# Mutating an antibody against a phage tail protein

The target was a putative tail protein, possibly a single domain of it, from an unclassified member of the Caudoviricetes, the tailed phages. The site combined a largely hydrophobic helical surface with neighboring strands and loops.

The target sequence: MKSKTITLPQPMMIDGKEQAEITINEPNIAAMQGLEMSGIIRGDITQLMILIPKITEISSADLNKISFANMAALSLGVTGFLG

The starting binder, an antibody Fv: VH: QVQLQESGPGLVKPSETLSLTCTVSGGSISIAIYFWGWIRQPPGKGLEWIGSIYYNGYTFYNPSLKSRVTISVDTSKNQFSLKMNSMTAADTAVYYCARETPDEINGKIHFGPGYADYWGQGTLVTVSS VL: QSALTQPPSVSGAPGQRVAISCTGSSANIGPDSGVHWYQQLPRTAPKLLIYGNDERPSGVPDRFSGSQSGTSASLVITGLQPEDEADYFCQSNVKSIYSAVFGTGTKVTVL

Predicted structure:
Amino acid sequence: MKSKTITLPQPMMIDGKEQAEITINEPNIAAMQGLEMSGIIRGDITQLMILIPKITEISSADLNKISFANMAALSLGVTGFLG
Amino acid sequence: QVQLQESGPGLVKPSETLSLTCTVSGGSISIAIYFWGWIRQPPGKGLEWIGSIYYNGYTFYNPSLKSRVTISVDTSKNQFSLKMNSMTAADTAVYYCARETPDEINGKIHFGPGYADYWGQGTLVTVSS
Amino acid sequence: QSALTQPPSVSGAPGQRVAISCTGSSANIGPDSGVHWYQQLPRTAPKLLIYGNDERPSGVPDRFSGSQSGTSASLVITGLQPEDEADYFCQSNVKSIYSAVFGTGTKVTVL
Repeated sequence: MKSKTITLPQPMMIDGKEQAEITINEPNIAAMQGLEMSGIIRGDITQLMILIPKITEISSADLNKISFANMAALSLGVTGFLG
Repeated sequence: QVQLQESGPGLVKPSETLSLTCTVSGGSISIAIYFWGWIRQPPGKGLEWIGSIYYNGYTFYNPSLKSRVTISVDTSKNQFSLKMNSMTAADTAVYYCARETPDEINGKIHFGPGYADYWGQGTLVTVSS
Repeated sequence: QSALTQPPSVSGAPGQRVAISCTGSSANIGPDSGVHWYQQLPRTAPKLLIYGNDERPSGVPDRFSGSQSGTSASLVITGLQPEDEADYFCQSNVKSIYSAVFGTGTKVTVL
């Protein structure tokens, strides 16, 4: 499984550990179910909130509390597989 | 193909505010892959990065200029803009806008300014009375 | 952050090899940095020549190459041609402060 790491401008807590980087796995067809490539590339928040928990260690609950800066970094990291 | 074009006044009086706009064509500014940057070059001198903005408005600035620079984006117009307050003669330069790709080194993507893969033609801004 | 240091000028005859150094510090060039290079022909905008230390964009001839070691980087031009006469700038990004830094620039003269 191909993966990349994205740096976070603000370290965040994941499973009790502070992390300054997030590993993002390459999305497969199952992860993209119900989503559109064009929406992800445009940074559509609704679609990214669905995709990110499927391809990272970030839970939906933790993603709901994410800072503006870290959400931008995750958006960039996810699109790094698409460009 | 993506094209960038700077627009704004070529002459600014000392102490006034410079306002420049970069219009992006041949592609959307609302793309989560890129940053959009401003870079300047005084005549006969080197390049100085001013700042970069992500499509959602998140912005990074050159620390030496941060106190008087604001960069903004208007995705509905496919444009991003530079405002620089308190202009002096030292601010006379060619101002470039650019599309930037973030650095990816050894499988790690660095959120922040990257490298400029497309540049506008540049616009000369002279600060004079 | 100090600008990256480049020699002010280098020269060579057609067909020769020239190298341009880009010297920084551990704060701005290291294992996590990618050094980028731009060519600027007279009265034109800069053009990306090398990114990520050694990657060539489409359309850049393979006589241009880059490398990075320690706190320095190098751009090498082999088979120097008259159209290579230009200014060359390196760039690195300082990750700790999210800031782009350019080199002082090098004029390449073809004799």

Every structure here, and every gain, loss or tie, was computed rather than measured. Binder residues carry H: or L: for the heavy or light chain, and unprefixed residues belong to the target. Numbering runs sequentially along each chain, following no antibody scheme. Each candidate was made from the template, the best design up to that point, and compared with it.

## H:Ile31→Asn

In CDR-H1, H:Ile31 rested against the target's Ile41. Changing it to asparagine was likely an improvement, and this candidate became the template.

The asparagine only grazed Ile41, and neighboring H:Ala32 stopped packing against Thr79. These thinner contacts did not explain the gain.

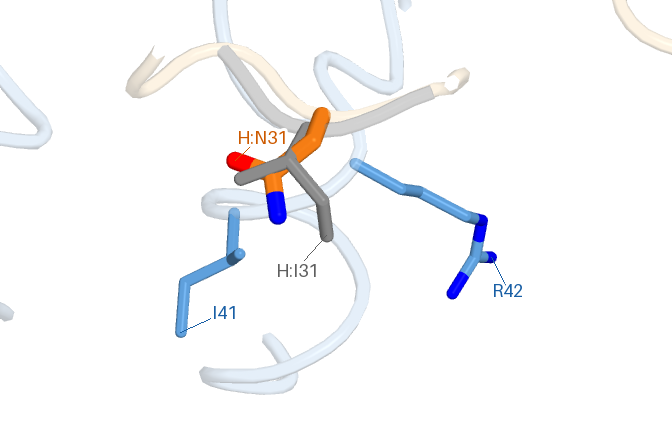
H:Ile31→Asn near Ile41 and Arg42, with the old side chain gray, the new one orange and target residues blue. Dashes in these pictures mark polar contacts in a single prediction; the description keeps to bonds found in a majority of the models.

## H:Ile109→Thr

H:Ile109, in CDR-H3, paired its backbone with Thr5 and Thr7 while packing against Lys4, Ile6, Leu76 and Gly77. The threonine variant was expected to bind far less tightly than the template.

Threonine kept the backbone hydrogen bonds and still touched Ile6 and Leu76, but lost Lys4 and Gly77. H:Glu104 also stopped packing against Lys4. A smaller, more polar side chain probably filled the greasy space between strand and helix poorly.

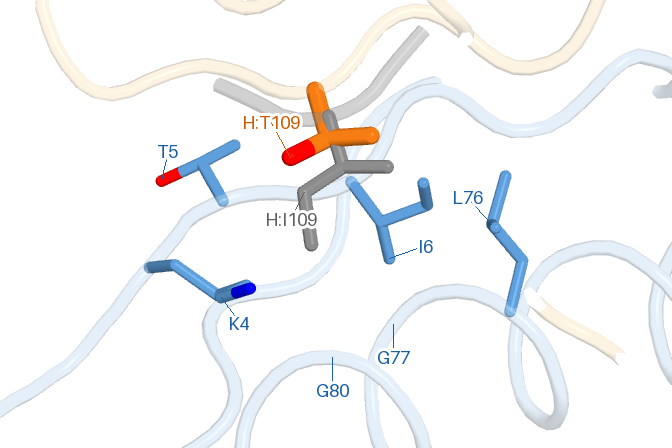
H:Ile109→Thr among Lys4, Ile6, Leu76 and Gly77.

## H:Gly57→Tyr

This mutation put a ring on H:Gly57, a CDR-H2 residue that only brushed Phe68. The short version: likely worse binding.

The tyrosine reached Ala72 and hydrogen-bonded to the Gly43 backbone, while H:Tyr55 lost its own bond to Gly43 and H:Tyr54 gained one to Ser75. The reshuffle may not have repaid the loss of glycine's backbone freedom.

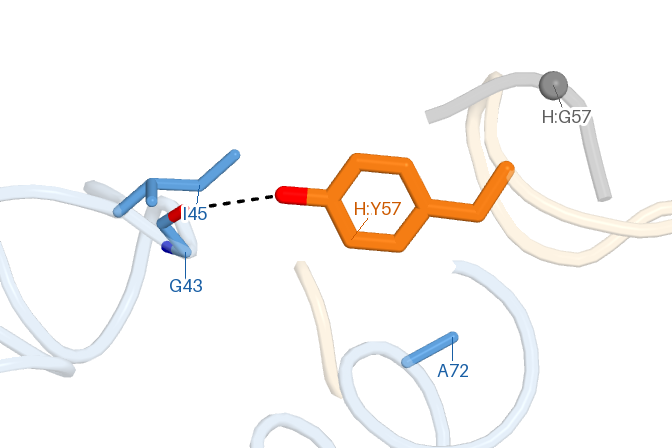
H:Gly57→Tyr beside Gly43, Ile45 and Ala72.

## H:Ile33→Arg/H:Tyr58→Phe

H:Ile33 in CDR-H1 touched Ile41 and Thr79, while H:Tyr58 in CDR-H2 lay against Phe68 and Ala69. The pair was likely a step forward, and both mutations entered the template.

Arginine retained only Thr79, and phenylalanine kept tyrosine's partners. Shedding a hydroxyl may have suited that nonpolar patch, or arginine may have offered a useful mix of packing and solvent exposure. Neither mutation was tested alone.

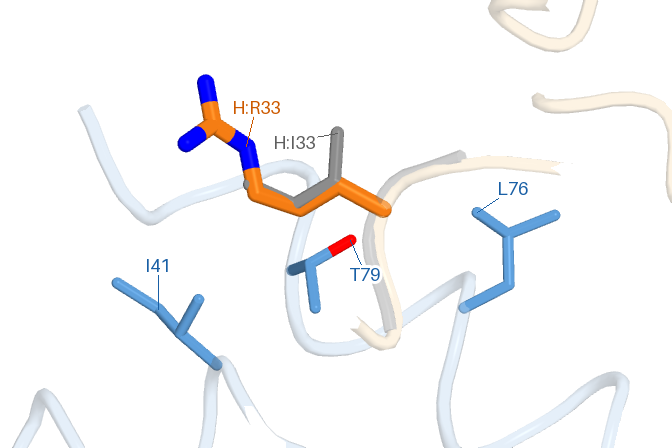
H:Ile33→Arg with Ile41, Leu76 and Thr79.

## H:Ser30→Tyr/H:Ile105→Val

H:Ser30 in CDR-H1 skimmed Ile41 and Arg42, and H:Ile105 in CDR-H3 had no lasting target contact. The double variant was predicted to bind much less tightly than the template.

Tyrosine settled against Arg42, while valine remained out of steady contact. Suspicion fell on the bulky ring, although this candidate could not separate the mutations.

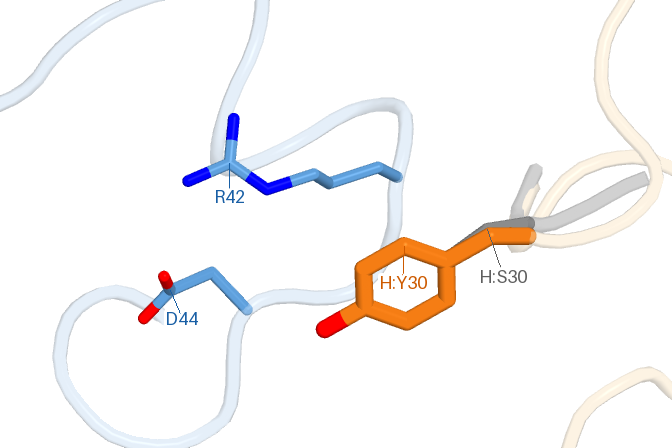
H:Ser30→Tyr near Arg42 and Asp44.

## H:Ser30→Tyr

Here the serine beside Ile41 and Arg42 became tyrosine with H:Ile105 left in place. In brief: likely far worse binding.

The ring again leaned on Arg42, and this mutation was enough for a large predicted loss. The added contact did not reveal why, though a rigid aromatic group may have been awkward at this edge of the interface.

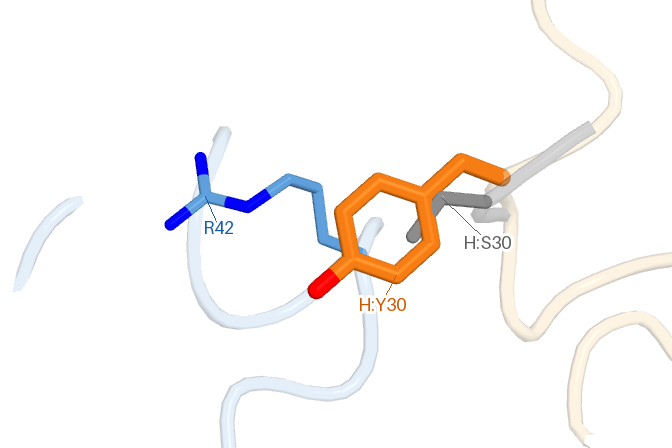
H:Ser30→Tyr beside Arg42.

## H:Ile109→Asn

The template's H:Ile109 bridged strand and helix, bonding to the backbones of Thr5 and Thr7 and touching Ile6, Leu76 and Gly77. Asparagine there was likely a major setback.

The variant could not be placed reliably on the target, so its contacts were unknown. As with threonine, the probable trouble was a polar group in hydrophobic surroundings, where it would give up water for little in return.

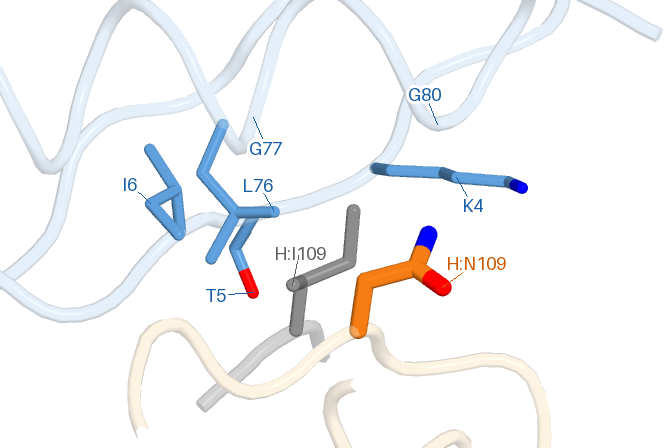
H:Ile109→Asn, overlaid on the template's pose, among Ile6, Leu76 and Gly77.

## H:Arg33→Ile/L:Tyr98→Ser

H:Arg33, which touched Thr79, reverted to isoleucine, while L:Tyr98 in CDR-L3, in glancing contact with Leu8 and Pro9, shrank to serine. This variant was expected to bind far more weakly than the template.

Isoleucine kept Thr79, serine made no persistent contact, and H:Ile109 regained Lys4. Losing the arginine, the light-chain ring or both could have been responsible, and the contacts did not settle it.

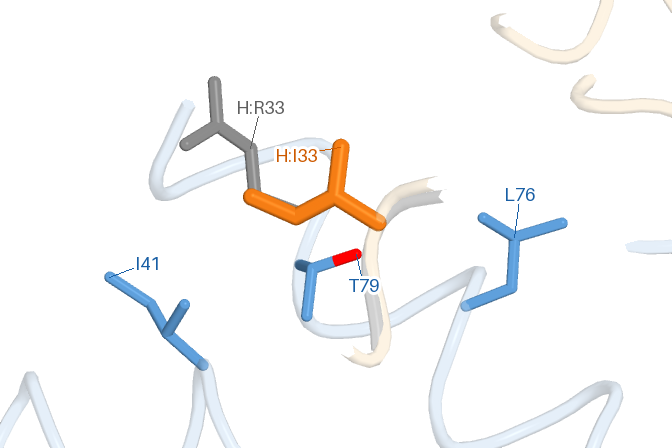
H:Arg33→Ile with Ile41, Leu76 and Thr79.

## H:Phe111→Asp

H:Phe111 in CDR-H3 nestled among Pro9, Ala72, Ala73 and Leu76, with its backbone hydrogen-bonded to Thr7. The short version for aspartate: likely much worse binding.

No trustworthy arrangement of the complex emerged. The mutation presumably both removed a broad packing surface and brought a charge to a patch with nothing to neutralize it.

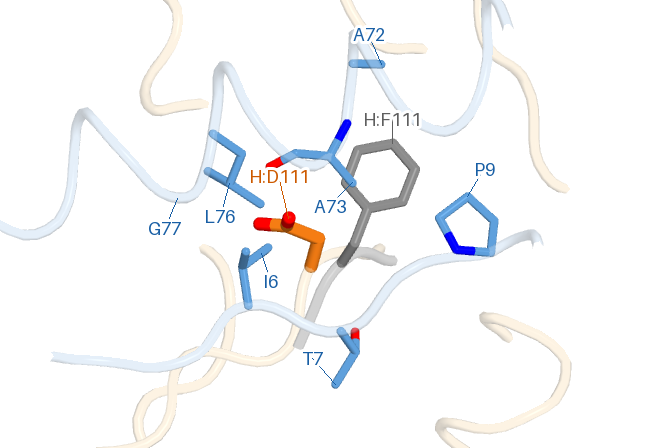
H:Phe111→Asp, overlaid on the template's pose, among Pro9, Ala72, Ala73 and Leu76.

## H:Ser30→Ile

H:Ser30, still only lightly touching Ile41 and Arg42, became a branched hydrophobic residue. The mutation was likely a wash and was not kept.

Isoleucine packed against Arg42 as tyrosine had, without the penalty. The position seemed to tolerate moderate bulk, but touching Arg42 brought no evident reward.

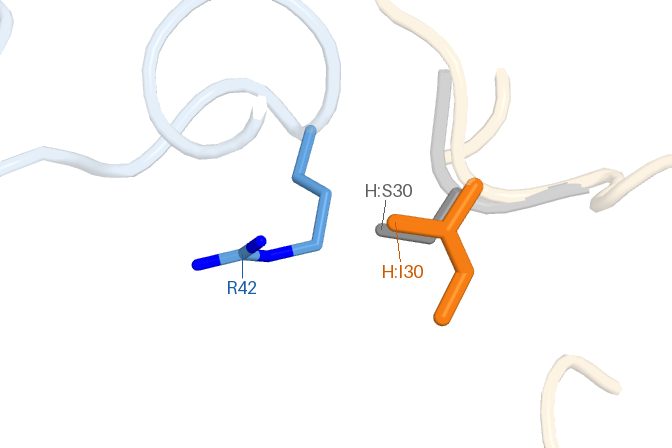
H:Ser30→Ile beside Arg42.

## H:Gly57→Tyr/H:Phe111→Asn

H:Gly57 now had no regular target partner, whereas H:Phe111 covered Pro9, Ala72, Ala73 and Leu76. The variant changing both was predicted to bind far less tightly than the template.

Its position on the target was too uncertain for reading contacts. H:Gly57→Tyr had already hurt an earlier template, and asparagine, like aspartate, replaced the ring with a small polar group, so both may have contributed.

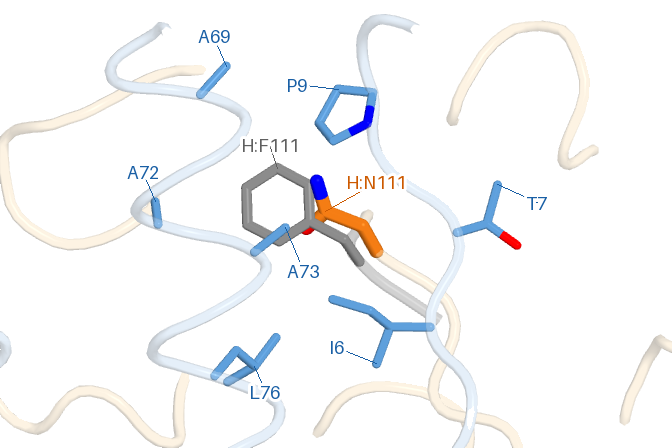
H:Phe111→Asn with Pro9, Ala72, Ala73 and Leu76.

## H:Tyr55→Arg/H:Lys108→Val

H:Tyr55 in CDR-H2 hydrogen-bonded to the Gly43 backbone. H:Lys108 in CDR-H3 lay along Thr7 and formed a salt bridge with Glu21. The upshot of replacing both: likely far worse binding.

Arginine bonded to the Arg42 backbone instead, and valine touched Thr5 but could not pair with Glu21. Leu76 exchanged contact with H:Ile109 for H:Phe35. The missing salt bridge was a plausible cost, though it was not isolated.

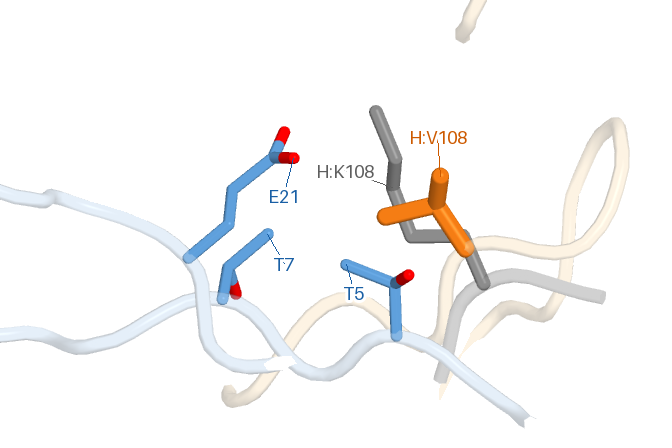
H:Lys108→Val near Thr5, Thr7 and Glu21.

## H:Arg33→Phe/H:Phe111→Tyr

This candidate replaced the arginine resting on Thr79 and added a hydroxyl to the ring between Pro9 and the helix. The combination was likely neutral, and the template stayed.

H:Tyr111 preserved phenylalanine's contacts, and H:Phe33 spread across Leu76, Thr79 and Gly80. Among other shifts, Leu76 lost its hydrogen bond from H:Tyr54 and its packing with H:Ile109. Another aromatic appeared acceptable at H:111, although opposing effects could have canceled.

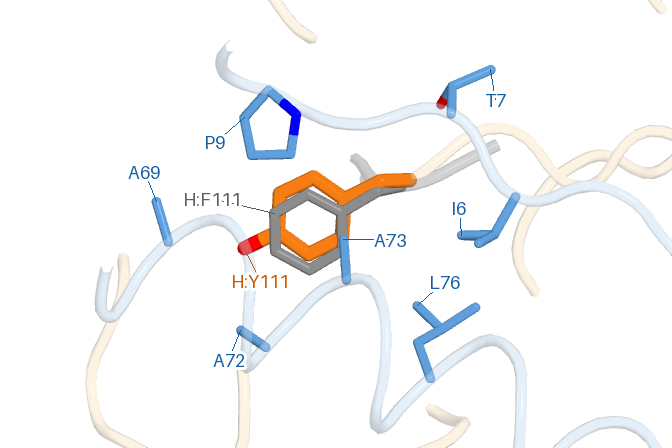
H:Phe111→Tyr among Pro9, Ala72, Ala73 and Leu76.

## H:Ala32→Ser/H:His110→Gln

H:Ala32 in CDR-H1 shared a backbone hydrogen bond with Ile41 and touched Ser75, while H:His110 in CDR-H3 sat against Thr7. The variant was expected to bind much more weakly than the template.

Serine added hydrogen bonds to Ile41, Ser75 and Thr79, and glutamine bonded to Thr7. However, H:Tyr54 lost its bond to Leu76, and H:Tyr55 switched from Gly43 to Arg42. New hydrogen bonds must repay the cost of displacing water, and these may have disturbed a better arrangement too. Either mutation could have been at fault.

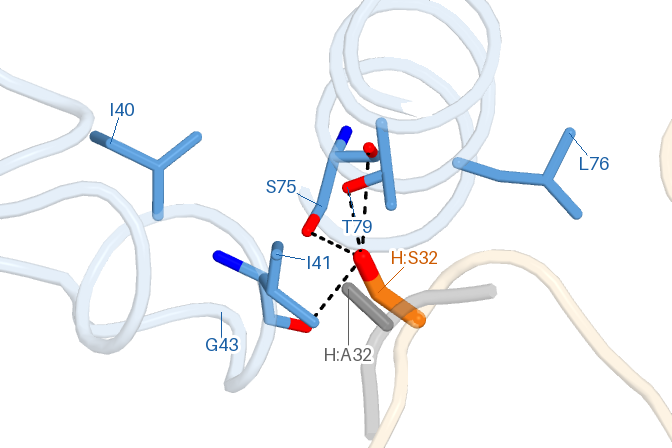
H:Ala32→Ser near Ile41, Ser75 and Thr79.

## H:Gly107→Asp/L:Tyr98→Met

H:Gly107 in CDR-H3 paired with the Thr5 backbone, and L:Tyr98 only just reached Leu8 and Pro9. The short version for this pair: likely better binding. Both mutations joined the template.

Aspartate kept the backbone bond and packed against Lys4, methionine settled onto Pro9, and H:Phe35 picked up Leu76. A negative charge near lysine may have helped, although no salt bridge appeared between them, and flexible methionine may have fitted the proline better. The credit could not be divided.

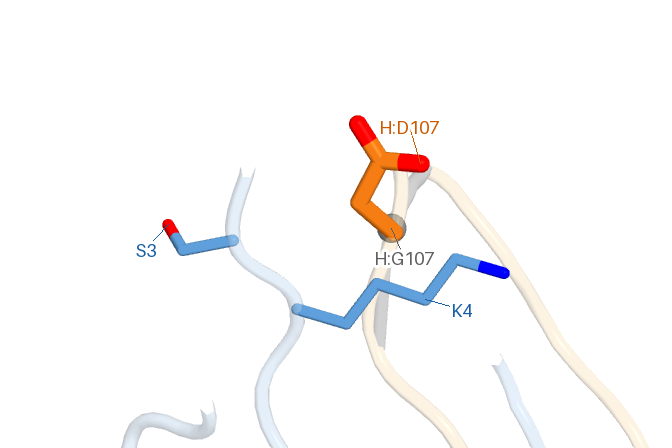
H:Gly107→Asp beside Ser3 and Lys4.

## H:Asn56→Trp

H:Asn56 in CDR-H2 rested on Phe68. Enlarging it to tryptophan was likely a severe setback.

The indole left Phe68 for Gly43, Ile45, Met71, Ala72 and Ser75. Meanwhile H:Ser30, H:Tyr54 and H:Tyr55 lost the template's hydrogen bonds to the backbones of Arg42, Leu76 and Gly43, respectively, with H:Tyr55 moving to Arg42. The ring probably won its space by displacing its neighbors.

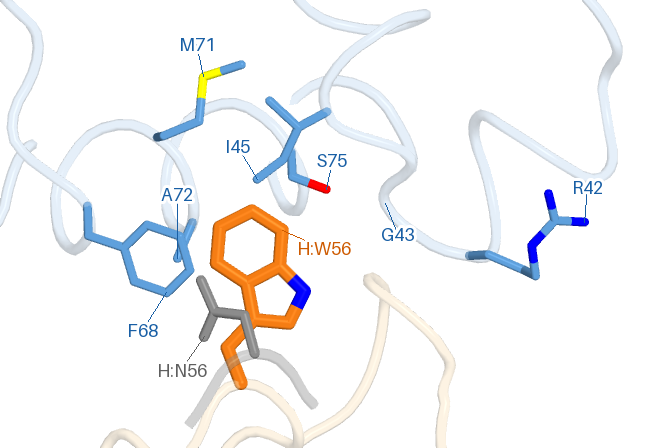
H:Asn56→Trp among Gly43, Ile45, Phe68, Met71, Ala72 and Ser75.

## H:Tyr54→Trp

H:Tyr54 in CDR-H2 lay across Ala72, Ser75 and Leu76 and hydrogen-bonded to the Leu76 backbone. The tryptophan variant was predicted to bind far less tightly than the template.

Only the Ala72 contact survived. H:Ser30 again lost its bond to Arg42, and H:Tyr55 shifted from Gly43 to Arg42. The wider ring apparently could not reproduce tyrosine's fit or the reach of its hydroxyl.

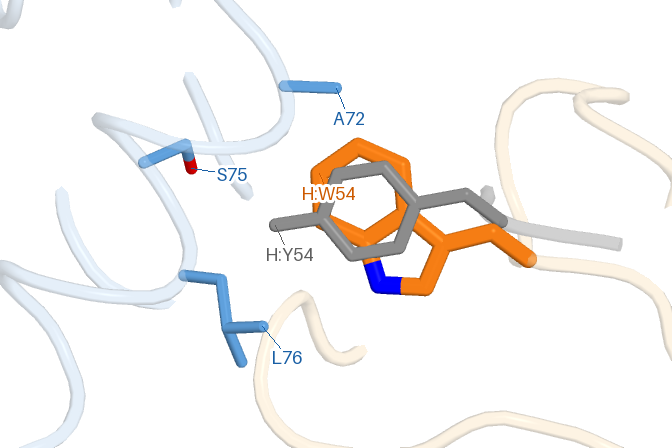
H:Tyr54→Trp against Ala72, Ser75 and Leu76.

## The resulting design and what the target wanted

The best design carried H:Ile31→Asn/H:Ile33→Arg/H:Tyr58→Phe/H:Gly107→Asp/L:Tyr98→Met. It was predicted to bind far better than the starting antibody, and its interface was modelled with confidence.

Its sequence: VH: QVQLQESGPGLVKPSETLSLTCTVSGGSISNARYFWGWIRQPPGKGLEWIGSIYYNGFTFYNPSLKSRVTISVDTSKNQFSLKMNSMTAADTAVYYCARETPDEINDKIHFGPGYADYWGQGTLVTVSS VL: QSALTQPPSVSGAPGQRVAISCTGSSANIGPDSGVHWYQQLPRTAPKLLIYGNDERPSGVPDRFSGSQSGTSASLVITGLQPEDEADYFCQSNVKSIMSAVFGTGTKVTVL

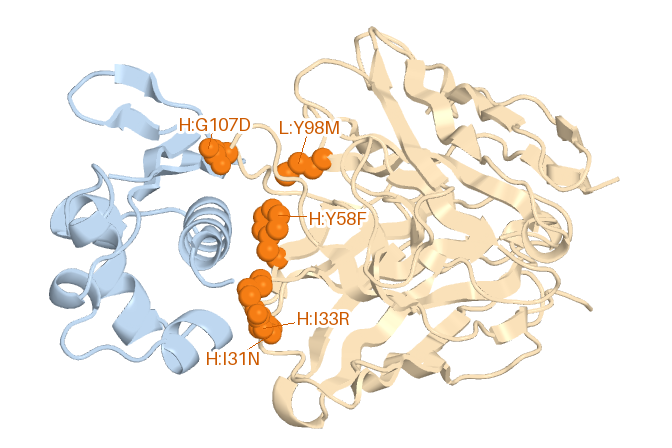
The final complex, with the target pale blue, the binder pale orange and side chains that differ from the start as orange spheres.

The predictions favored a CDR-H3 that ran along the target's strand, bonding through its backbone to Thr5 and Thr7, with hydrophobic isoleucine at H:109 and an aromatic ring at H:111 reaching the helix around Leu76. Complementary charges flanked that core: H:Glu104 and H:Asp107 by Lys4, and H:Lys108 opposite Glu21. L:Met98 added packing against Pro9, though it was favored only in combination with H:Asp107.

On the helical surface, the predictions favored tyrosine at H:54 and asparagine at H:31 and H:56. The best design also kept a small H:Ala32 bonded to Ile41 and H:Tyr55 bonded to Gly43, with H:Arg33 on Thr79 and H:Phe58 on Phe68 and Ala69.

They disfavored small polar or charged residues at H:109 and H:111, tyrosine at H:30 or H:57, and tryptophan at H:54 or H:56. Extra contacts alone were a poor guide: candidates that added them while breaking the existing hydrogen bonds to the Gly43 or Leu76 backbone were never predicted to bind better.